The target is a bacterial methylated-DNA--protein-cysteine methyltransferase.

Target sequence: MLQQTFTEKVYRIVARIPEGKVMTYGQVAVLAGSAGAARAVGMCMKNNPDTTIVPCHRVVASNGDLTGYSGGQGVKTKKEKLLSEGVIFDGERVDLDESQWTIE

Starting antibody Fv, numbered sequentially along each chain: VH: EVQLVESGGGLVQPGGSLKLSCAASGFTFSRYFMNWVRQAPGKGLEWVARIASKTYTYDTYYADSVKDRFTISRDDSKNTAYLQMNNLKTEDTAVYYCARFETNGLEGIEYWGQGTLVTVSS VL: QTVVTQEPSLTVSPGGTVTLTCGSSTGAVSKFLLSNWVQQKPGQAPRGLIGSDDIRFSGTPARFSGSLLGGKAALTLSGVQPEDEAEYYCLLIELGTFVFGGGTKLTVL

Here is the predicted structure of the unmutated complex.
């Protein structure tokens, strides 16, 4: 039996983030089993080939910042998607108190 | 209540074309991804195509068996999804179901229509 | 290219427990993002039972549970009822495509 790669674990976690909620890169890294791997999660999001199944726009910085979204759609597109899904913002950042999904 | 009603099925000769419709009601259609799934007589389910919502720029995906012959589309103002089927083959004979894809933490296909029969035969 | 394999048929007595499995012929189910279970009774349209591997949809009785076991997706029915006699399809969801299994015909005798 083959073990899941880190990238496969990340994609499975992100695929489950509900509409209207977000996770942080660090939160995803912890759930994928590598607590220090937030930057690696960012690379998985950059390389995501199917955003309709893996909603990488629902992953944000620990302060709610949308920076690091580089899939050719940019931060403006990421914000548009999140707003249409009901994610709450405080200015240009996601209001994590309102919109962060906490499974634990 | 969620309802999906397929129409447009019928008898067609090989090489012909048909356009199927799926009328949706009981939910905000524009927020959901829509799928076509088919079932040949006496056989199992086969996924055919998917179209994303406006937020996802209506991205489309197809099974290899229908790629380049079938086109999925939607009109959110009419709450309707479509499947244009060209160059039909006898192996395309099936009941065609429209199905709604859930993306709300339950990711999957919960609601299905009753289906419309397409028969491709000389 | 991926073939999703299910038991062709299974039989269970009323009140019994049965587990249906769903595997890929080319790799472990862990390579897929999500699994689903769909029920189809004779002469009826399908309906979804389980999404996201183990989450029951709102109309799904509690006797149905989904899980991932030994590289396969699994649907366990505990306390099987006569009305559970149906065909059960798993759906494996991967990037760019959805793949249904061949279905398991469950007979309740």
């Amino acid at each position: 039996m083959l073990q899941q790669t880190f990238t496969e674990k990340v994609y499975r976690i992100v695929a489950r983030i509900p509409e209207g909620k977000v996770m942080t890169y660090g939160q995803v890294a912890v759930l994928a089993g590598s607590a220090g791997a937030a930057r690696a999660v960012g690379m998985c999001m950059k390389n995501n080939p199917d955003t309709t199944i893996v909603p990488c726009h629902r992953v944000v910085a620990s302060n709610g910042d949308l920076t690091g979204y580089s899939g050719g759609q940019g931060v403006k597109t990421k914000k548009e998607k999140l707003l249409s899904e009901g994610v709450i913002f405080d200015g240009e950042r996601v209001d994590l108190d309102e919109s962060q999904w906490t499974i634990e | 209540e969620v309802q999906l009603v397929e129409s447009g099925g019928g008898l067609v000769q090989p090489g012909g074309s048909l356009k199927l419709s799926c009328a949706a009601s009981g939910f905000t259609f524009s927020r959901y991804f829509m799928n076509w799934v088919r079932q040949a007589p006496g056989k199992g389910l086969e996924w055919v195509a998917r179209i994303a919502s406006k937020t996802y720029t209506y991205d489309t995906y197809y099974a290899d068996s229908v790629k380049d012959r079938f086109t999925i589309s939607r009109d959110d103002s009419k709450n309707t999804a479509y499947l244009q089927m060209n160059n039909l083959k006898t192996e395309d004979t099936a009941v065609y179901y429209c199905a709604r894809f859930e993306t709300n933490g339950l990711e999957g296909i919960e609601y299905w229509g009753q289906g419309t029969l397409v028969t491709v035969s000389s | 290219q991926t073939v999703v394999t299910q038991e062709p048929s299974l039989t269970v007595s009323p009140g019994g427990t049965v587990t249906l499995t769903c595997g890929s012929s080319t790799g472990a189910v862990s390579k897929f993002l999500l699994s689903n279970w769909v029920q189809q009774k004779p002469g009826q349209a399908p309906r979804g039972l389980i999404g996201s591997d183990d989450i029951r949809f709102s109309g799904t009785p509690a006797r149905f549970s989904g899980s991932l076991l030994g590289g396969k997706a699994a649907l366990t029915l505990s306390g099987v009822q006569p009305e559970d006699e149906a065909e059960y399809y798993c759906l494996l969801i991967e990037l760019g495509t959805f793949v249904f299994g061949g279905g398991t015909k469950l007979t309740v005798l």

Every structure and outcome here reflects a computational prediction of the interface rather than a laboratory measurement.

The first step, light L34Y in CDR-L1, is computed to be unfavorable. It replaces an aliphatic side chain with a larger phenol ring. Neither the starting design nor the variant can be placed reliably on the target, so contacts offer no explanation. The starting design remains the current lead.

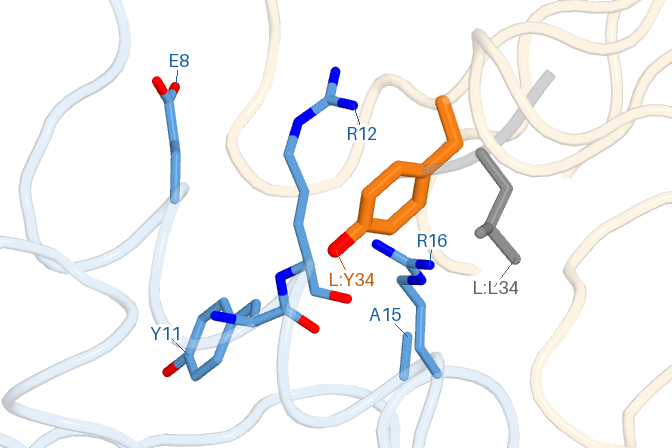
Light L34Y is shown with the old side chain in gray, the new one in orange, and target residues including Arg12, Ala15 and Arg16 in blue. These views use one predicted model apiece and draw its polar contacts as dashes; the description keeps to bonds found in a majority of the models.

With heavy E107M and light L33D together, predicted affinity decreases. The pair removes a negative charge from CDR-H3 and adds one to CDR-L1. The binding mode stays uncertain and the two effects cannot be separated. Both edits are dropped.

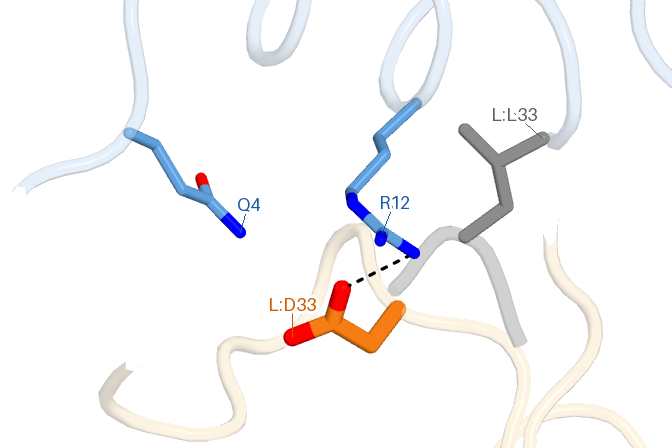
Light L33D is shown with target Gln4 and Arg12, the old binder overlaid on the new pose.

The variant carrying light S30E and K31S is expected to be a weaker binder. Both edits shift CDR-L1 toward negative charge, but without a dependable model of the complex, neither can be tied to a particular contact. The current lead is unchanged.

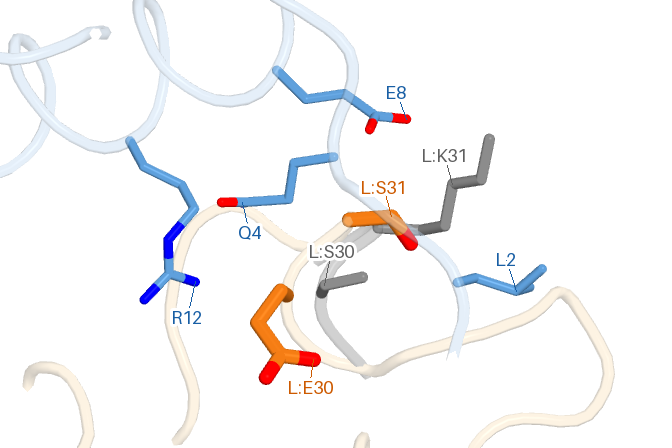
Light S30E and K31S appear with target Leu2, Gln4, Glu8 and Arg12.

Heavy G105A is computed to be unfavorable. Alanine adds a methyl group and restricts backbone freedom, which might not suit this part of CDR-H3, although the complex is too poorly defined to tell. Glycine stays.

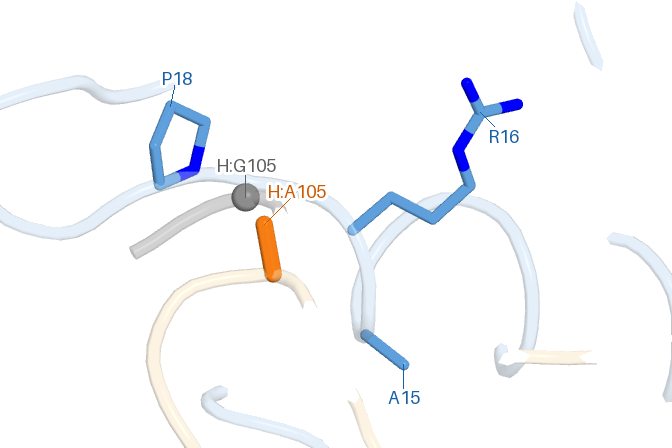
Heavy G105A is shown with target Ala15, Arg16 and Pro18.

The next step makes heavy D59E, and predicted affinity decreases. This CDR-H2 side chain keeps its charge and grows by one methylene. Again there are no trustworthy contacts to interpret, and the edit is set aside.

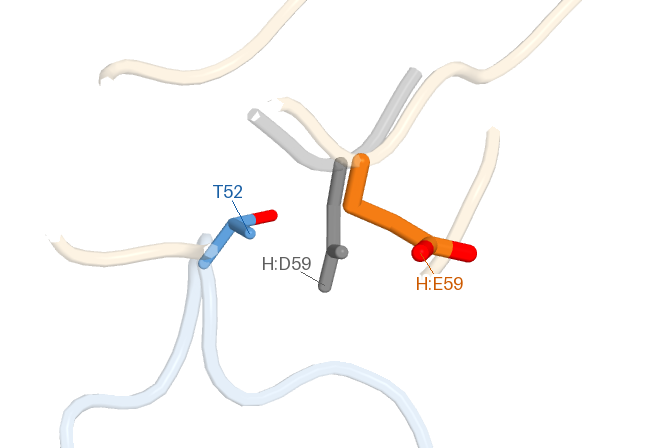
Heavy D59E appears with target Thr52.

Combining light A28S with light S30E is computed to be favorable. The antibody now takes up a well-defined position, in which light Glu30 rests against target Met1 and light Ser28 makes no consistent contact. S30E also appeared in the rejected pair with K31S, so its companion edit seems to matter, but neither of the present edits can be credited alone. Both enter the current lead.

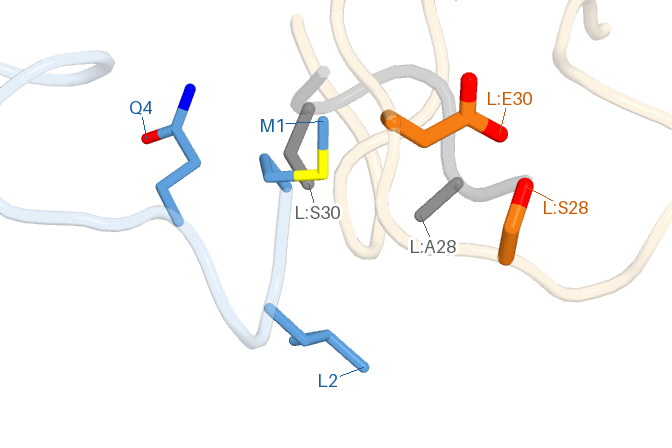
Light A28S and S30E are shown with target Met1, Leu2 and Gln4.

Light L34Y is tried on this new background, and predicted affinity increases. Leucine lies against Ala15 and Arg16 on a target helix. Tyrosine preserves that packing and adds a hydrogen bond to the Ala15 backbone. Elsewhere, heavy Asn104 gains a hydrogen bond to the backbone of target Glu19, and light Leu33 reaches target Val54. The contrast with the first step suggests that the hydroxyl helps only once the surrounding loop is seated on the target. The edit is kept.

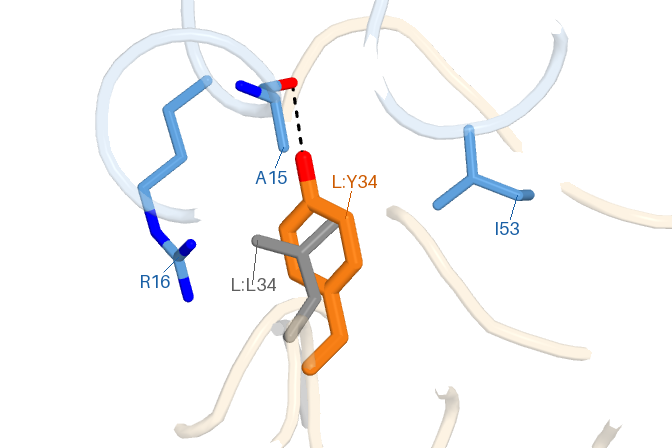
Light L34Y appears with target Ala15, Arg16 and Ile53.

With heavy F33Y in CDR-H1, the design is expected to be a stronger binder. Either ring packs against Thr52 in a target loop, but tyrosine also hydrogen-bonds to that residue's backbone. The likely benefit is a polar contact added without sacrificing the aromatic fit. Light Lys31 also gains contact with target Gln3, and this variant becomes the current lead.

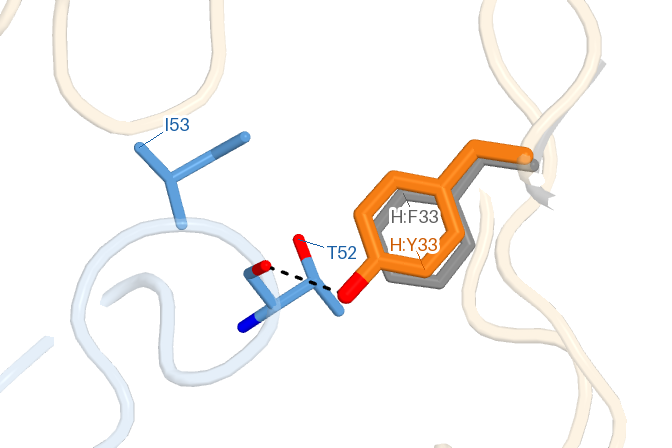
Heavy F33Y is shown with target Thr52 and Ile53.

When heavy Y56H and light E30T are made together, predicted affinity decreases sharply. In the current lead, heavy Tyr56 of CDR-H2 covers target Thr51, Thr52 and His57, while light Glu30 packs against target Gln4 and hydrogen-bonds to it through its own backbone. The variant no longer docks reliably. The smaller histidine ring may cover too little surface, or the branched threonine may disturb CDR-L1, but this step cannot distinguish the two. Neither is retained.

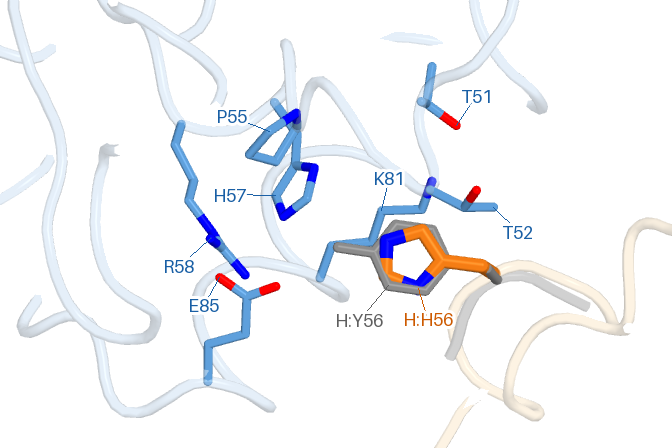
Heavy Y56H is overlaid on the earlier design's pose, with target residues including Thr51, Thr52 and His57.

Light L33P is computed to be strongly unfavorable. Leucine nestles among target Tyr11, Arg12, Ile53 and Val54, and its backbone hydrogen-bonds to Arg12 and Arg16. Proline retains only the Ile53 contact and the bond to Arg16. Packing around target Ile53 rearranges, and light Ser28 loses the hold it has by now acquired on target Met1 and Leu2. Proline probably both lacks leucine's reach and distorts the loop, so leucine stays.

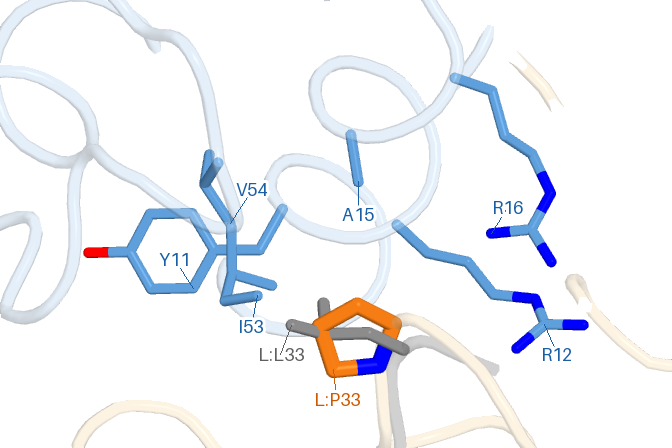
Light L33P appears with target Tyr11, Arg12, Ala15, Arg16, Ile53 and Val54.

The light K31Y variant is expected to be a weaker binder. Lysine runs along target Leu2, Gln3 and Gln4, donates a hydrogen bond to the Gln3 backbone and forms a salt bridge with Glu8. Tyrosine merely packs against Glu8, and light Ser28 again lets go of the target's N-terminus. A flexible, positively charged side chain appears to suit this site better than a neutral ring, and the current lead keeps it.

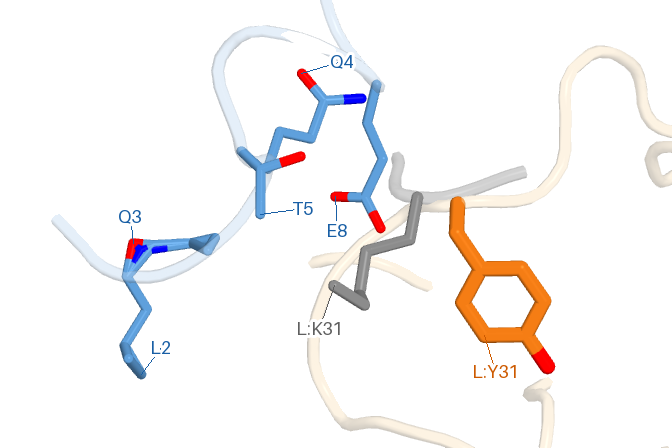
Light K31Y is shown with target Leu2, Gln3, Gln4, Thr5 and Glu8.

After light E94G in CDR-L3, predicted affinity increases. Glutamate only grazes target Asp50, and glycine has similarly marginal contact with Asp50 and Ile53. Meanwhile, light Glu30 gains packing against target Arg12, and light Leu95 loses it against target Val54. These contacts do not clearly explain the result. Removing a carboxylate near Asp50 may relieve repulsion, or glycine may let the loop relax. The edit is carried forward.

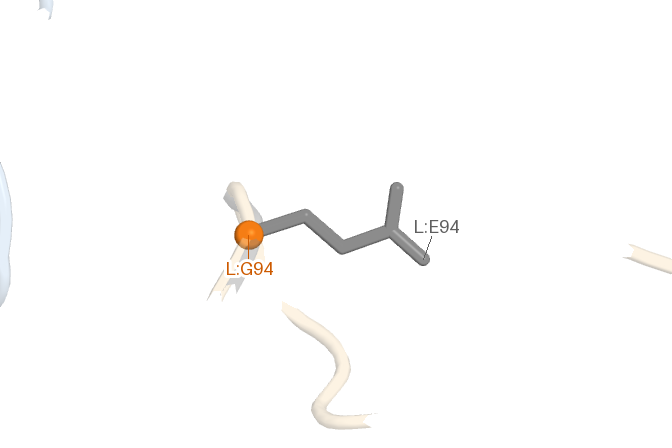
Light E94G is shown with no target residue close enough to draw.

Light D53N in CDR-L2 is computed to be highly unfavorable. Aspartate forms salt bridges with target Arg12 and Arg16, whereas the asparagine variant has no well-defined position on the target. Because the two side chains are nearly the same size, the lost charge is the most plausible cause. Aspartate is retained.

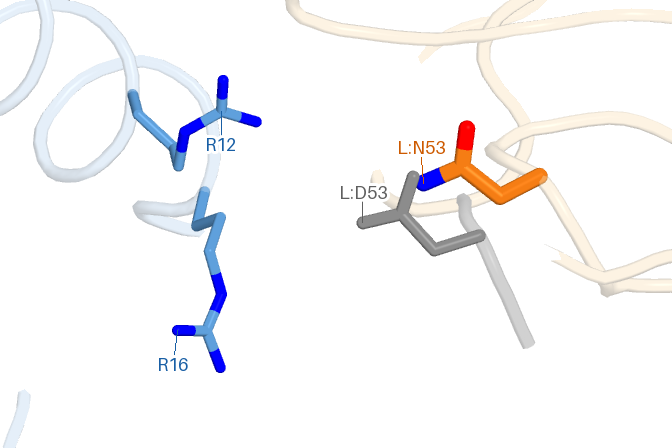
Light D53N appears with target Arg12 and Arg16.

With light S28A and E30S, which restore the starting residues, the design is expected to be a much weaker binder. Light Ser28 touches target Met1 and shares a backbone-to-backbone hydrogen bond with Leu2, while alanine sustains neither. Light Ser30 makes backbone hydrogen bonds to target Gln4 and Arg12 but lacks glutamate's packing against them. Light Lys31 also loses packing against target Gln3 and Gln4, and new contacts by light Leu33 and Leu95 apparently do not compensate. Light Ser28 and Glu30 seem, as a pair, to hold CDR-L1 along the target's N-terminus, and both stay.

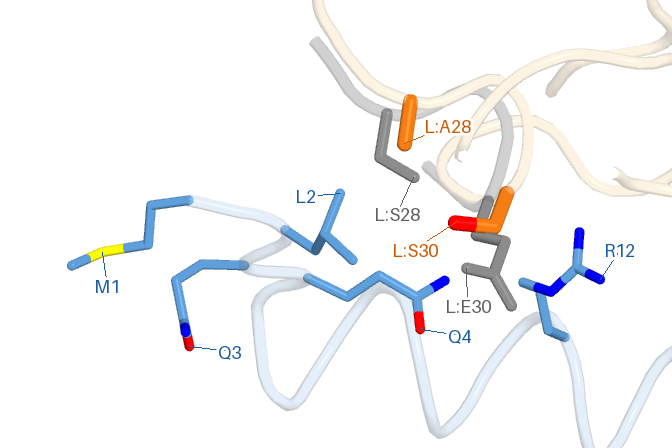
Light S28A and E30S are shown with target Met1, Leu2, Gln3, Gln4 and Arg12.

For light G27L, predicted affinity decreases. Glycine just brushes target Met1 and Leu2, and leucine, despite its bulk, only skims Leu2. Neighboring light Ser28 loses its contacts with both, and light Glu30 no longer packs against target Arg12, although light Leu33, Ile93 and Leu95 gain packing. Glycine may permit a loop shape that leucine disfavors. The edit is dropped.

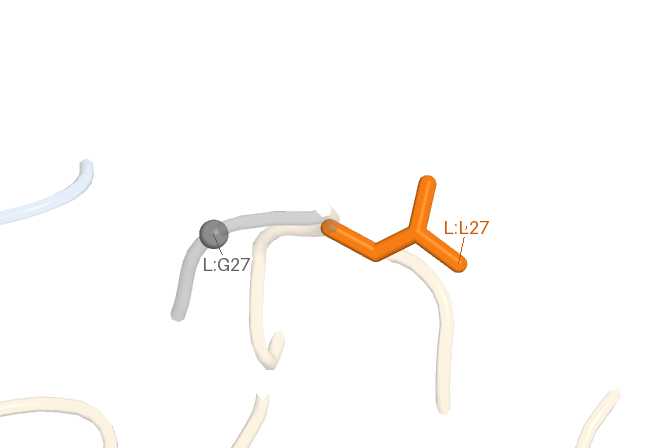
Light G27L is shown with the old binder overlaid on the new pose and no target residue near enough to draw.

The best design of the series carries heavy F33Y and light A28S, S30E, L34Y and E94G. Its interface is confidently modelled, and it is expected to be a much stronger binder than the starting design.

Final sequence: VH: EVQLVESGGGLVQPGGSLKLSCAASGFTFSRYYMNWVRQAPGKGLEWVARIASKTYTYDTYYADSVKDRFTISRDDSKNTAYLQMNNLKTEDTAVYYCARFETNGLEGIEYWGQGTLVTVSS VL: QTVVTQEPSLTVSPGGTVTLTCGSSTGSVEKFLYSNWVQQKPGQAPRGLIGSDDIRFSGTPARFSGSLLGGKAALTLSGVQPEDEAEYYCLLIGLGTFVFGGGTKLTVL

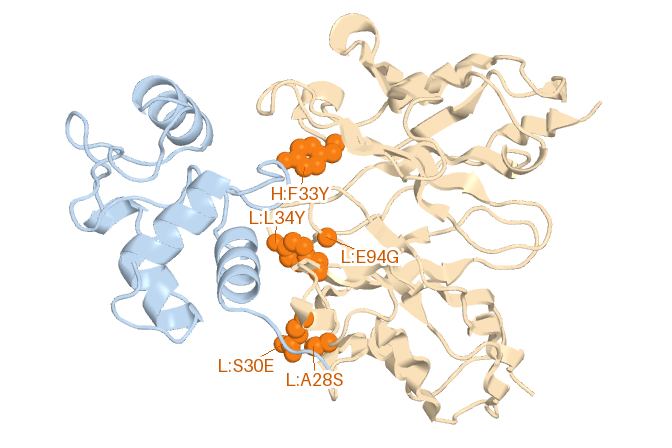
The whole final complex is shown with the target in pale blue, the binder in pale orange and the side chains that differ from the start as orange spheres.

The predictions favor a binder that engages three parts of this target. On the helix, they favor complementary charge, with light Asp53 facing target Arg12 and Arg16 and light Lys31 facing target Glu8. Hydrophobic light Leu33 bridges this helix and target Ile53 and Val54, while light Tyr34 offers a hydroxyl to the backbone of target Ala15. At the target's N-terminus, they favor light Ser28 and Glu30 together, with a flexible glycine at light 27. On the target loop from Asp50 to His57, the modelled interface uses aromatic rings and hydrogen-bond donors: heavy Tyr33, Tyr56 and Tyr61 surround target Thr52, heavy Arg50 pairs with target Asp50, and heavy Phe101 and light Phe98 meet target Ile53. Nearby, glycine is preferred to glutamate at light 94.

The predictions argue against neutralizing light Asp53, placing proline at light 33, putting tyrosine at light 31 or leucine at light 27, and replacing heavy Tyr56 and light Glu30 together. Where they reward a larger side chain in isolation, it keeps the existing packing and adds a hydrogen bond to the target's backbone.